# Mutating a nanobody against a gamma-glutamylcyclotransferase family protein

The nanobody covers a surface of helices and neighbouring loops on a gamma-glutamylcyclotransferase family protein from Alcanivoracaceae. A tryptophan and several leucines form a hydrophobic patch there, bordered by arginines, tyrosines and acidic residues. All structures and binding effects described here are computed; none is measured.

Target sequence: MAFHRVFVYGTLLAGEANHHWLRGAPCLGAWRTPACYRLFSLGAYPVLVPGGRYAVEGEMYRVDEAGLALLDRLEDYPVDYLRRQLRTPFGPAWVYYQKQPPQGGRLLPHGNWRRVRARPTVGEPQ

Starting nanobody: EVQLVESGGGLVQPGGSLRLSCAASGGTSSAKFNGWFRQAPGKEREFVAAIDVDNGKTAYADSVKGRFTISADNSKNTAYLQMNSLKPEDTAVYYCAKVYGIRNLDWGQGTLVTVSS

This is the structural model for those sequences.
């Protein structure tokens, strides 16, 4: 049985609204990307865009072929999101991304979606 | 425009069973999953179950595994949630949904399920 690694950074994270779509896939651990990405918030969800000078915080999950196909359906790959492999300490892993910054997106320099979801309003970047 | 109408909610004693139905009308649907969610008083809406419209694969929240069964009849454009061995913590408004993508859902109006002795 072939397995894949998927790095998630948004609504698929543990405790987030869409985590159930991972269908109990094992979490391999937390990971912070190299500082060559941008994370944008659209309010209800984030979008990762390659390029830039920021790291992105996330979690690594191990999925089987059916699990990856499920995520492709949900992310509307390759129409809405693309995916590429990253080198990670866990081995090669997929990440869903868009080529261009999303219209109306707010850059999150800290690269941490959970901070936006639970953040205090005073003194924190948006 | 797709309209979703839940039915089958009500008052039931602990250990009892209910069957929820979700009838879809008002156009063709390109949804990828039929889903059920619930919201208890003072809590956020949570996932309960989903079924893939193409291959029939299912997913369940851990709290309902083994007790709830999602099914669908595509010819009737209807999804079902069989709820067995009900517990007081299952008390919630249950919403059906059509899932077009991770960010694109249509919701029903909800049906109340109360589990109380």
């Amino acid at each position: 049985m072939a397995f894949h690694r998927v790095f998630v950074y948004g609504t698929l994270l543990a405790g987030e609204a869409n985590h159930h779509w991972l269908r109990g896939a094992p979490c391999l651990g937390a990971w912070r990307t190299p500082a060559c990405y941008r994370l944008f918030s659209l309010g209800a969800y984030p979008v990762l865009v390659p390029g830039g000078r920021y790291a992105v915080e996330g979690e690594m999950y191990r999925v089987d072929e059916a699990g990856l196909a499920l995520l492709d359906r949900l992310e509307d790959y390759p129409v809405d999101y693309l995916r590429r492999q990253l080198r990670t300490p866990f081995g090669p892993a997929w990440v869903y991304y868009q080529k261009q910054p999303p219209q109306g997106g707010r850059l999150l320099p800290h690269g941490n979606w959970r901070r936006v979801r639970a953040r205090p309003t005073v003194g924190e970047p948006q | 425009e797709v309209q979703l109408v839940e039915s089958g909610g009500g008052l039931v004693q602990p250990g009892g069973s209910l069957r929820l139905s979700c009838a879809a009308s008002g156009g063709t649907s390109s949804a990828k999953f039929n889903g059920w969610f619930r919201q208890a008083p003072g809590k956020e809406r949570e996932f309960v179950a989903a079924i893939d419209v193409d291959n029939g694969k299912t997913a369940y929240a851990d709290s309902v595994k083994g007790r709830f069964t999602i099914s669908a009849d595509n010819s009737k454009n209807t999804a079902y949630l069989q709820m067995n061995s009900l517990k007081p913590e299952d008390t919630a408004v249950y919403y059906c949904a059509k899932v077009y993508g991770i960010r694109n859902l249509d919701w029903g109006q909800g049906t109340l399920v109360t589990v109380s002795s």

Numbering runs sequentially along each chain, without an antibody scheme. The hydrophobic patch comprises target W21, L70 and L74, with R23, R73, E75, D76 and D80 supplying charge around it. Each step mutates the template, the best nanobody so far, and is compared with it.

## Step 1

F33→Y, V99→W and G101→R, placed together in the template, shift predicted binding very unfavorably. In the template, binder F33 in CDR1 rests on target W21, L70 and L74. In CDR3, V99 also meets target W21, and G101 grazes target L74. The variant has no reliable pose. Crowding of the patch is plausible, since all three side chains grow, but no single mutation can be blamed.

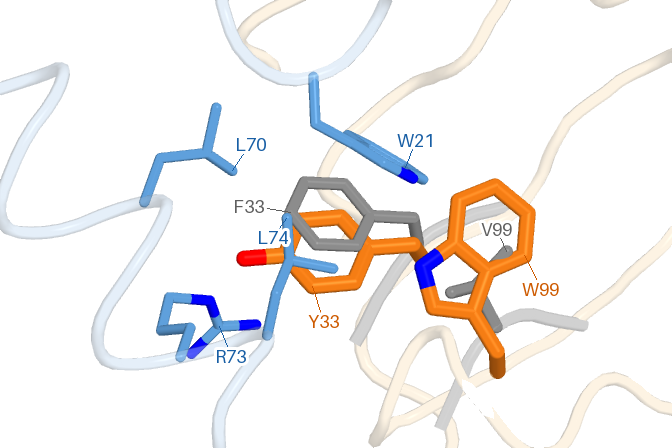
F33→Y and V99→W, laid onto the template's pose near target W21, L70, R73 and L74, with old side chains gray, new ones orange and target residues blue. These views use one predicted model apiece and draw its polar contacts as dashes; the description keeps to bonds found in a majority of the models.

## Step 2

For the D54→N, G101→Y, I102→D variant, predicted affinity declines. Binder D54 in CDR2 normally forms a salt bridge with target R73, while I102 in CDR3 nestles against target L12, N18, L74 and E75. The new arrangement is uncertain. Asparagine gives up the salt bridge's charge, and aspartate brings a negative charge to a partly hydrophobic spot beside target E75. Either could hurt, as could the tyrosine.

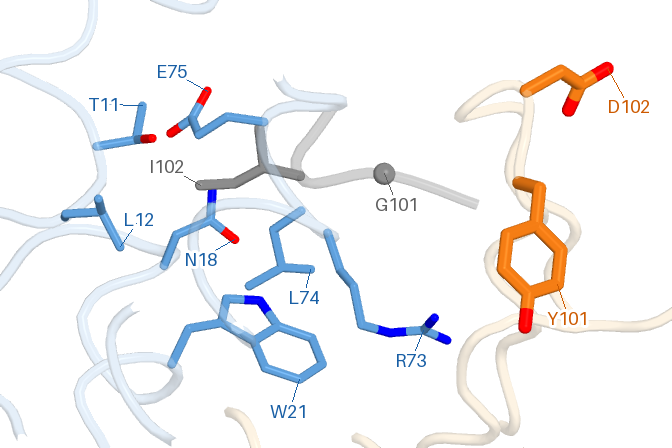
I102→D and G101→Y, laid onto the template's pose near target L12, N18, L74 and E75.

## Step 3

K32→S, F33→L and I102→F yield a binder predicted to hold the target more loosely. The pose shifts. Serine in CDR1 keeps a backbone hydrogen bond to target R73 but loses the lysine's salt bridge with target D76. Binder L33 reaches target W21, L70 and R73, but no longer L74. Binder F102 also leaves target L74, settling among Y45, E75, D76, D80 and Y81. These new contacts apparently fail to repay what is lost.

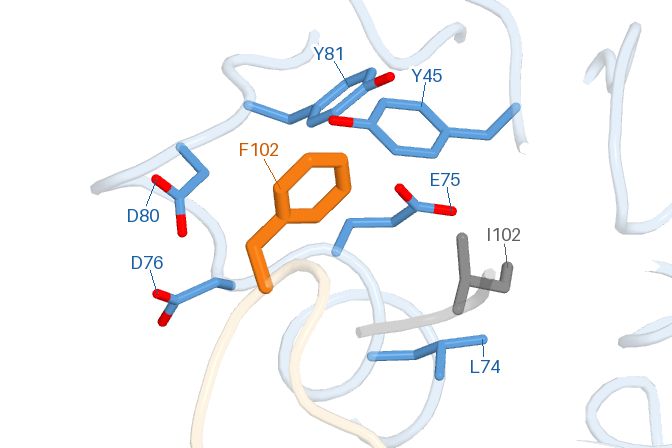
I102→F, with the old binder laid onto the new pose, near target Y45, L74, E75, D76, D80 and Y81.

## Step 4

In simulations, the V99→N, G101→F, R103→L variant binds far less favorably than the template. Binder R103 in CDR3 ordinarily lies against target Y45 and Y81 and forms salt bridges with E75 and D80. Leucine cannot pair with those acids, and asparagine at binder position 99 is a polar substitute beside target W21. Without a dependable pose, these remain possible causes, alongside the added phenylalanine.

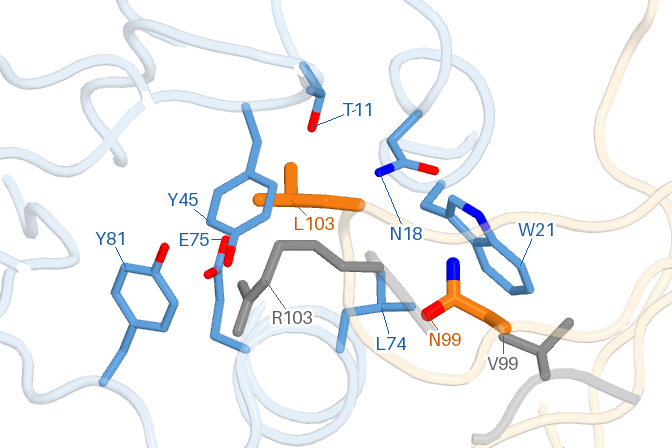
R103→L and V99→N near target W21, Y45, E75 and Y81.

## Step 5

A59→K is a probable wash for predicted binding. The alanine in CDR2 touches target R23. Lysine instead leans on target W21 and hydrogen-bonds to the R23 backbone, while binder I102 loses contact with target E75. Gains and losses may cancel, and the template keeps its alanine.

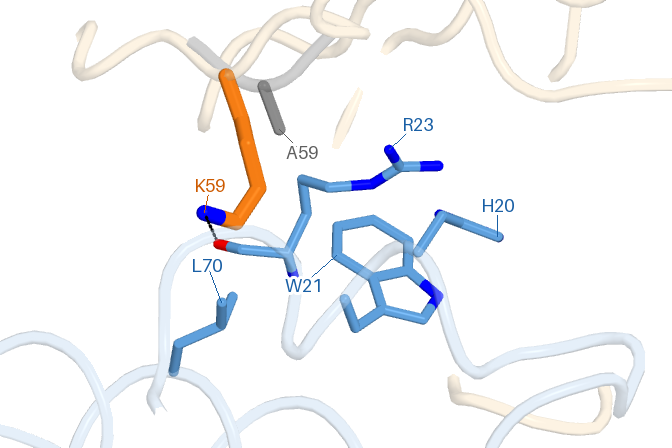
A59→K near target H20, W21, R23 and L70.

## Step 6

With D52→F, the complex is expected to be much more stable. The aspartate in CDR2 forms a salt bridge with target R73, whereas phenylalanine lies against target A69, L70 and R73. The pose shifts: binder framework residue F47 gains target W21 and L70, and binder Y60 makes a backbone hydrogen bond to target R23. Binder K32 loses its hydrogen bonds to target R73, and binder F37 leaves target H20.

Covering this nonpolar helix face seems worth more than an exposed salt bridge, especially with binder D54 still paired to target R73. D52→F joins the template.

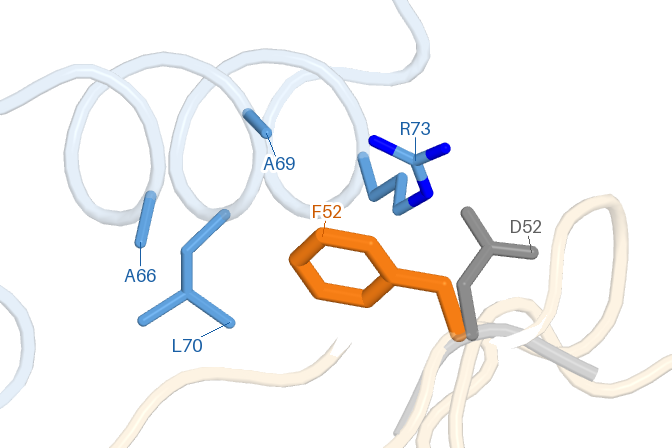
D52→F, with the old binder laid onto the new pose, near target A66, A69, L70 and R73.

## Step 7

F33→Q, F52→H and G101→F, introduced into the new template, shift predicted binding very unfavorably. Binder F33 and F52 both cover target L70, and both become more polar here. No trustworthy pose emerges. Weaker hydrophobic packing is a reasonable guess, though the large ring at binder position 101 may contribute.

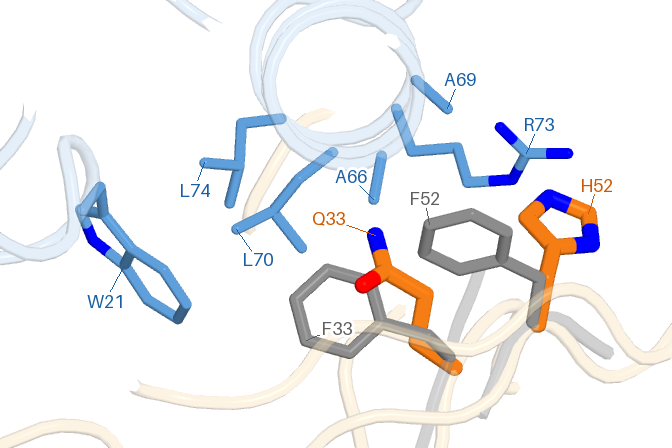
F33→Q and F52→H, laid onto the template's pose near target W21, A69, L70, R73 and L74.

## Step 8

For the G101→V variant, predicted affinity falls sharply. The glycine only brushes target R73 and L74, while valine contacts target D76. Elsewhere, binder F47 loses target L70, binder F37 regains target H20, and binder K65 moves away from the like-charged target R23. These modest changes do not explain so large a drop. Valine, branched close to its backbone, may be a poor fit for the shape of CDR3 here.

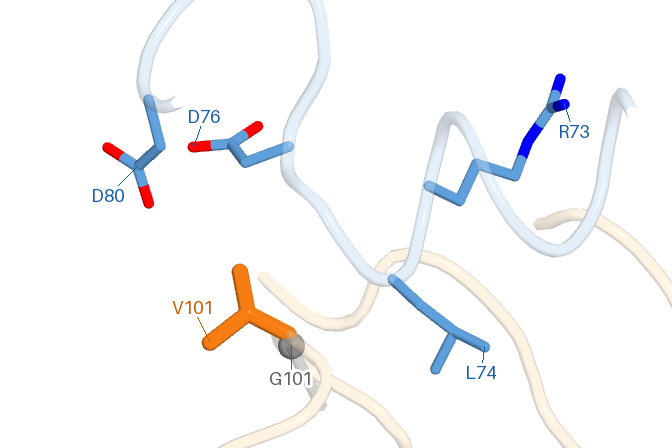
G101→V near target R73, L74, D76 and D80.

## Step 9

K32→F, D54→W and I102→L yield a much looser predicted binder. Aromatic rings replace binder K32 and D54, removing the charges that pair with target D76 and R73. Leucine also reshapes binder position 102, where isoleucine sits against target N18, W21 and L74. The pose is unresolved, so the lost salt bridges are only one candidate explanation.

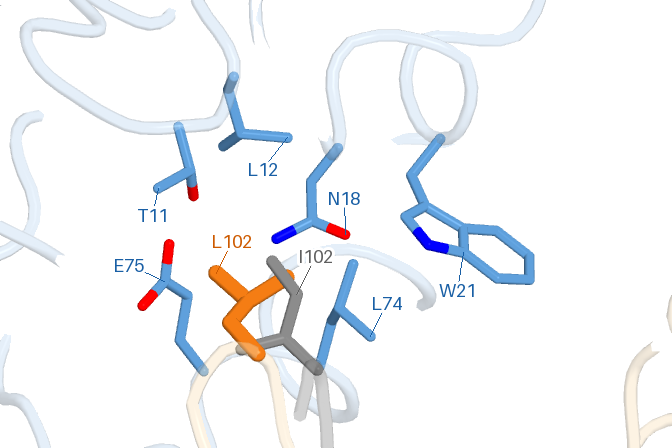
I102→L near target L12, N18, W21 and L74.

## Step 10

The modelled F52→M, I102→L, L105→P variant binds far less favorably than the template. Methionine trades the flat ring on target A69, L70 and R73 for a flexible chain. Proline replaces a CDR3 leucine that touches target W21, and it restricts the backbone. The complex cannot be placed with confidence, and the three effects cannot be separated.

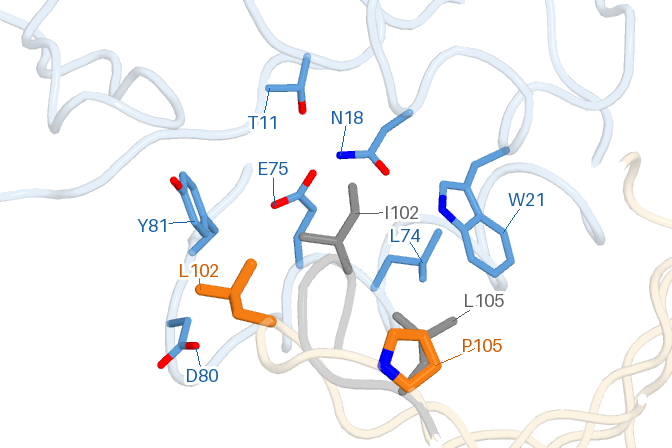
I102→L and L105→P, laid onto the template's pose near target N18, W21 and L74.

## Step 11

V99→Y, I102→L and L105→W bring a probable large impairment of binding. All three original binder residues touch target W21, and the variant finds no convincing pose. Two added aromatics may overfill the space around that tryptophan. I102→L recurs in poorly scoring variants, but always with other mutations, so its own cost is unknown.

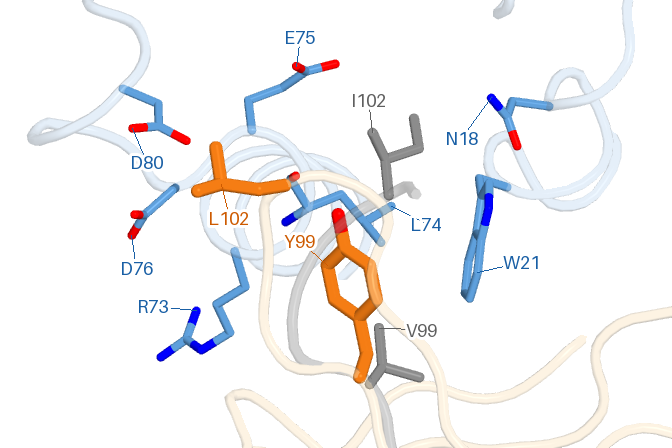
I102→L and V99→Y, laid onto the template's pose near target N18, W21 and L74.

## Step 12

If the binder acquires R103→W, the complex is predicted to be less stable. In this template the arginine rests on target Y45. Tryptophan keeps that contact and adds target T11, but binder F47 loses target W21 and L70. The local gain may come at the expense of packing elsewhere, and a neutral ring may suit the nearby target acids less well.

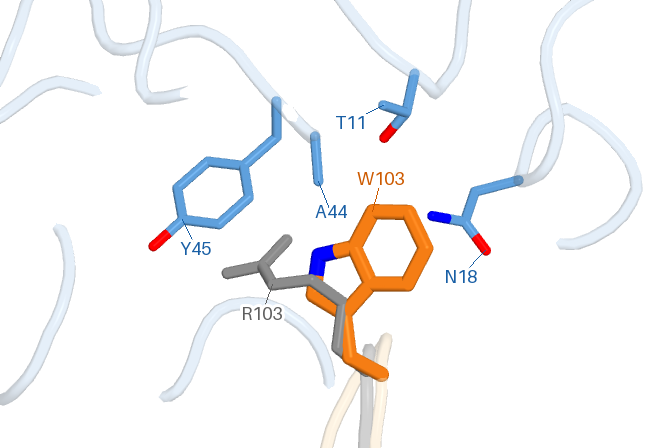
R103→W near target T11, N18, A44 and Y45.

## Step 13

S30→N leaves predicted binding about where it was. Neither serine nor asparagine at this CDR1 position makes lasting contact with the target, which fits the neutral result. The template keeps its serine.

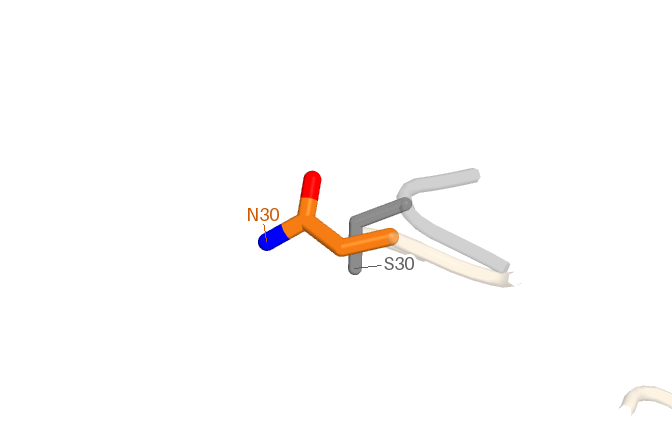
S30→N, with no target residue close enough to be drawn.

## Step 14

For the V53→S, A59→V, G101→N variant, predicted affinity improves. Binder position 53 in CDR2 stays clear of the target. Valine at binder position 59 presses against target R23 and A66, which alanine only skims. Binder N101, like the glycine, just grazes target R73 and L74.

The valine's fuller packing is the visible change, but none of these mutations is tested alone. Asparagine accepts unusual backbone shapes more readily than valine does, which may explain why position 101 accommodates it. All three mutations enter the template.

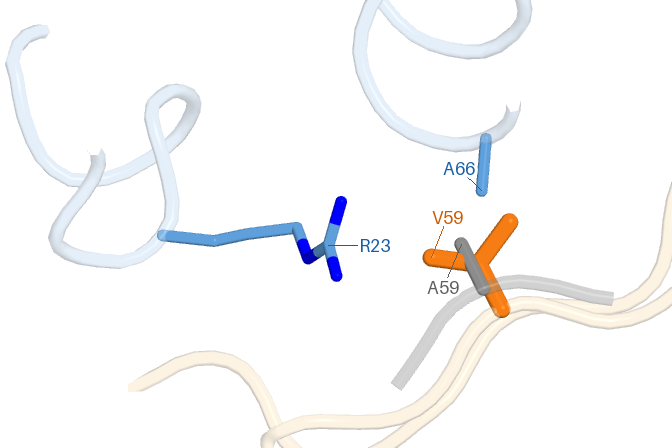
A59→V near target R23 and A66.

## Step 15

F33→Y, applied alone, yields a far looser predicted binder. Binder F33 sits among target W21, L70, R73 and L74, and the tyrosine variant has no credible pose. The only addition is a hydroxyl, which may lack room or a hydrogen-bond partner in this largely nonpolar site. It could also account for some of the loss in step 1.

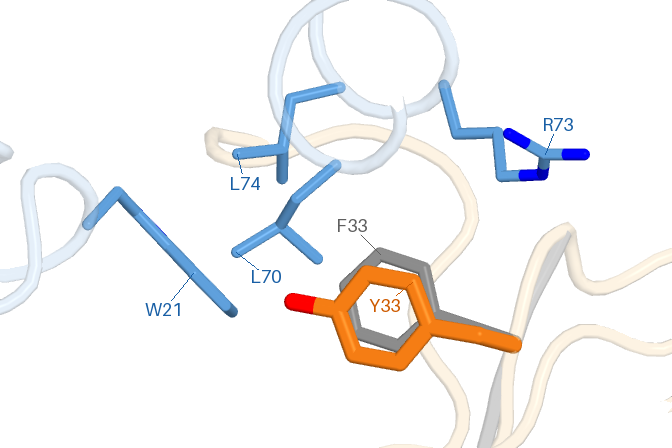
F33→Y, laid onto the template's pose near target W21, L70, R73 and L74.

## The final design and what the target wants

The best design is the one from step 14, carrying D52→F, V53→S, A59→V and G101→N. It is predicted to bind far better than the starting nanobody, with moderate confidence in the modelled interface.

Final nanobody: EVQLVESGGGLVQPGGSLRLSCAASGGTSSAKFNGWFRQAPGKEREFVAAIFSDNGKTVYADSVKGRFTISADNSKNTAYLQMNSLKPEDTAVYYCAKVYNIRNLDWGQGTLVTVSS

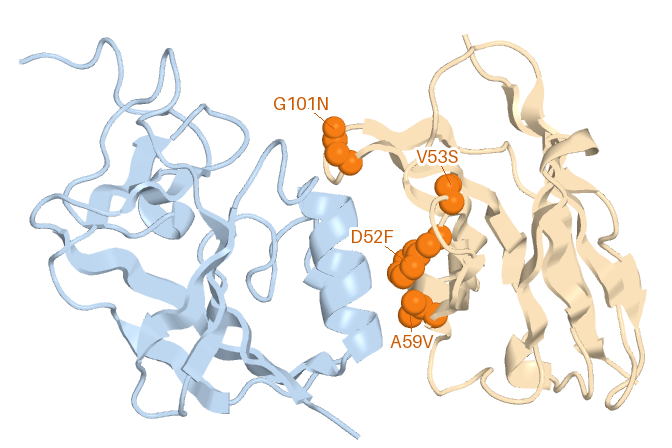
The whole final complex, with the target pale blue, the binder pale orange and side chains that differ from the start shown as orange spheres.

The predictions favor close hydrophobic coverage of target W21, L70 and L74. The clearest preferences are phenylalanine at binder position 33, on that patch, and at 52, against target A69, L70 and R73. Binder F37, F47, V99, I102 and L105 surround target W21, and I102 also makes a backbone hydrogen bond with target L74. Valine at binder position 59 fits against target R23 and A66, though its individual benefit is unproven.

At the rim, the favored design keeps complementary charges: binder K32 with target D76, binder D54 with target R73, and binder R103 with target D80. Binder position 101 accommodates glycine or asparagine.

Single mutations argue against tyrosine at binder position 33, valine at 101 and tryptophan at 103. Combined mutations suggest, less firmly, avoiding polar groups on the hydrophobic patch, extra bulk around target W21, and loss of the rim's salt bridges.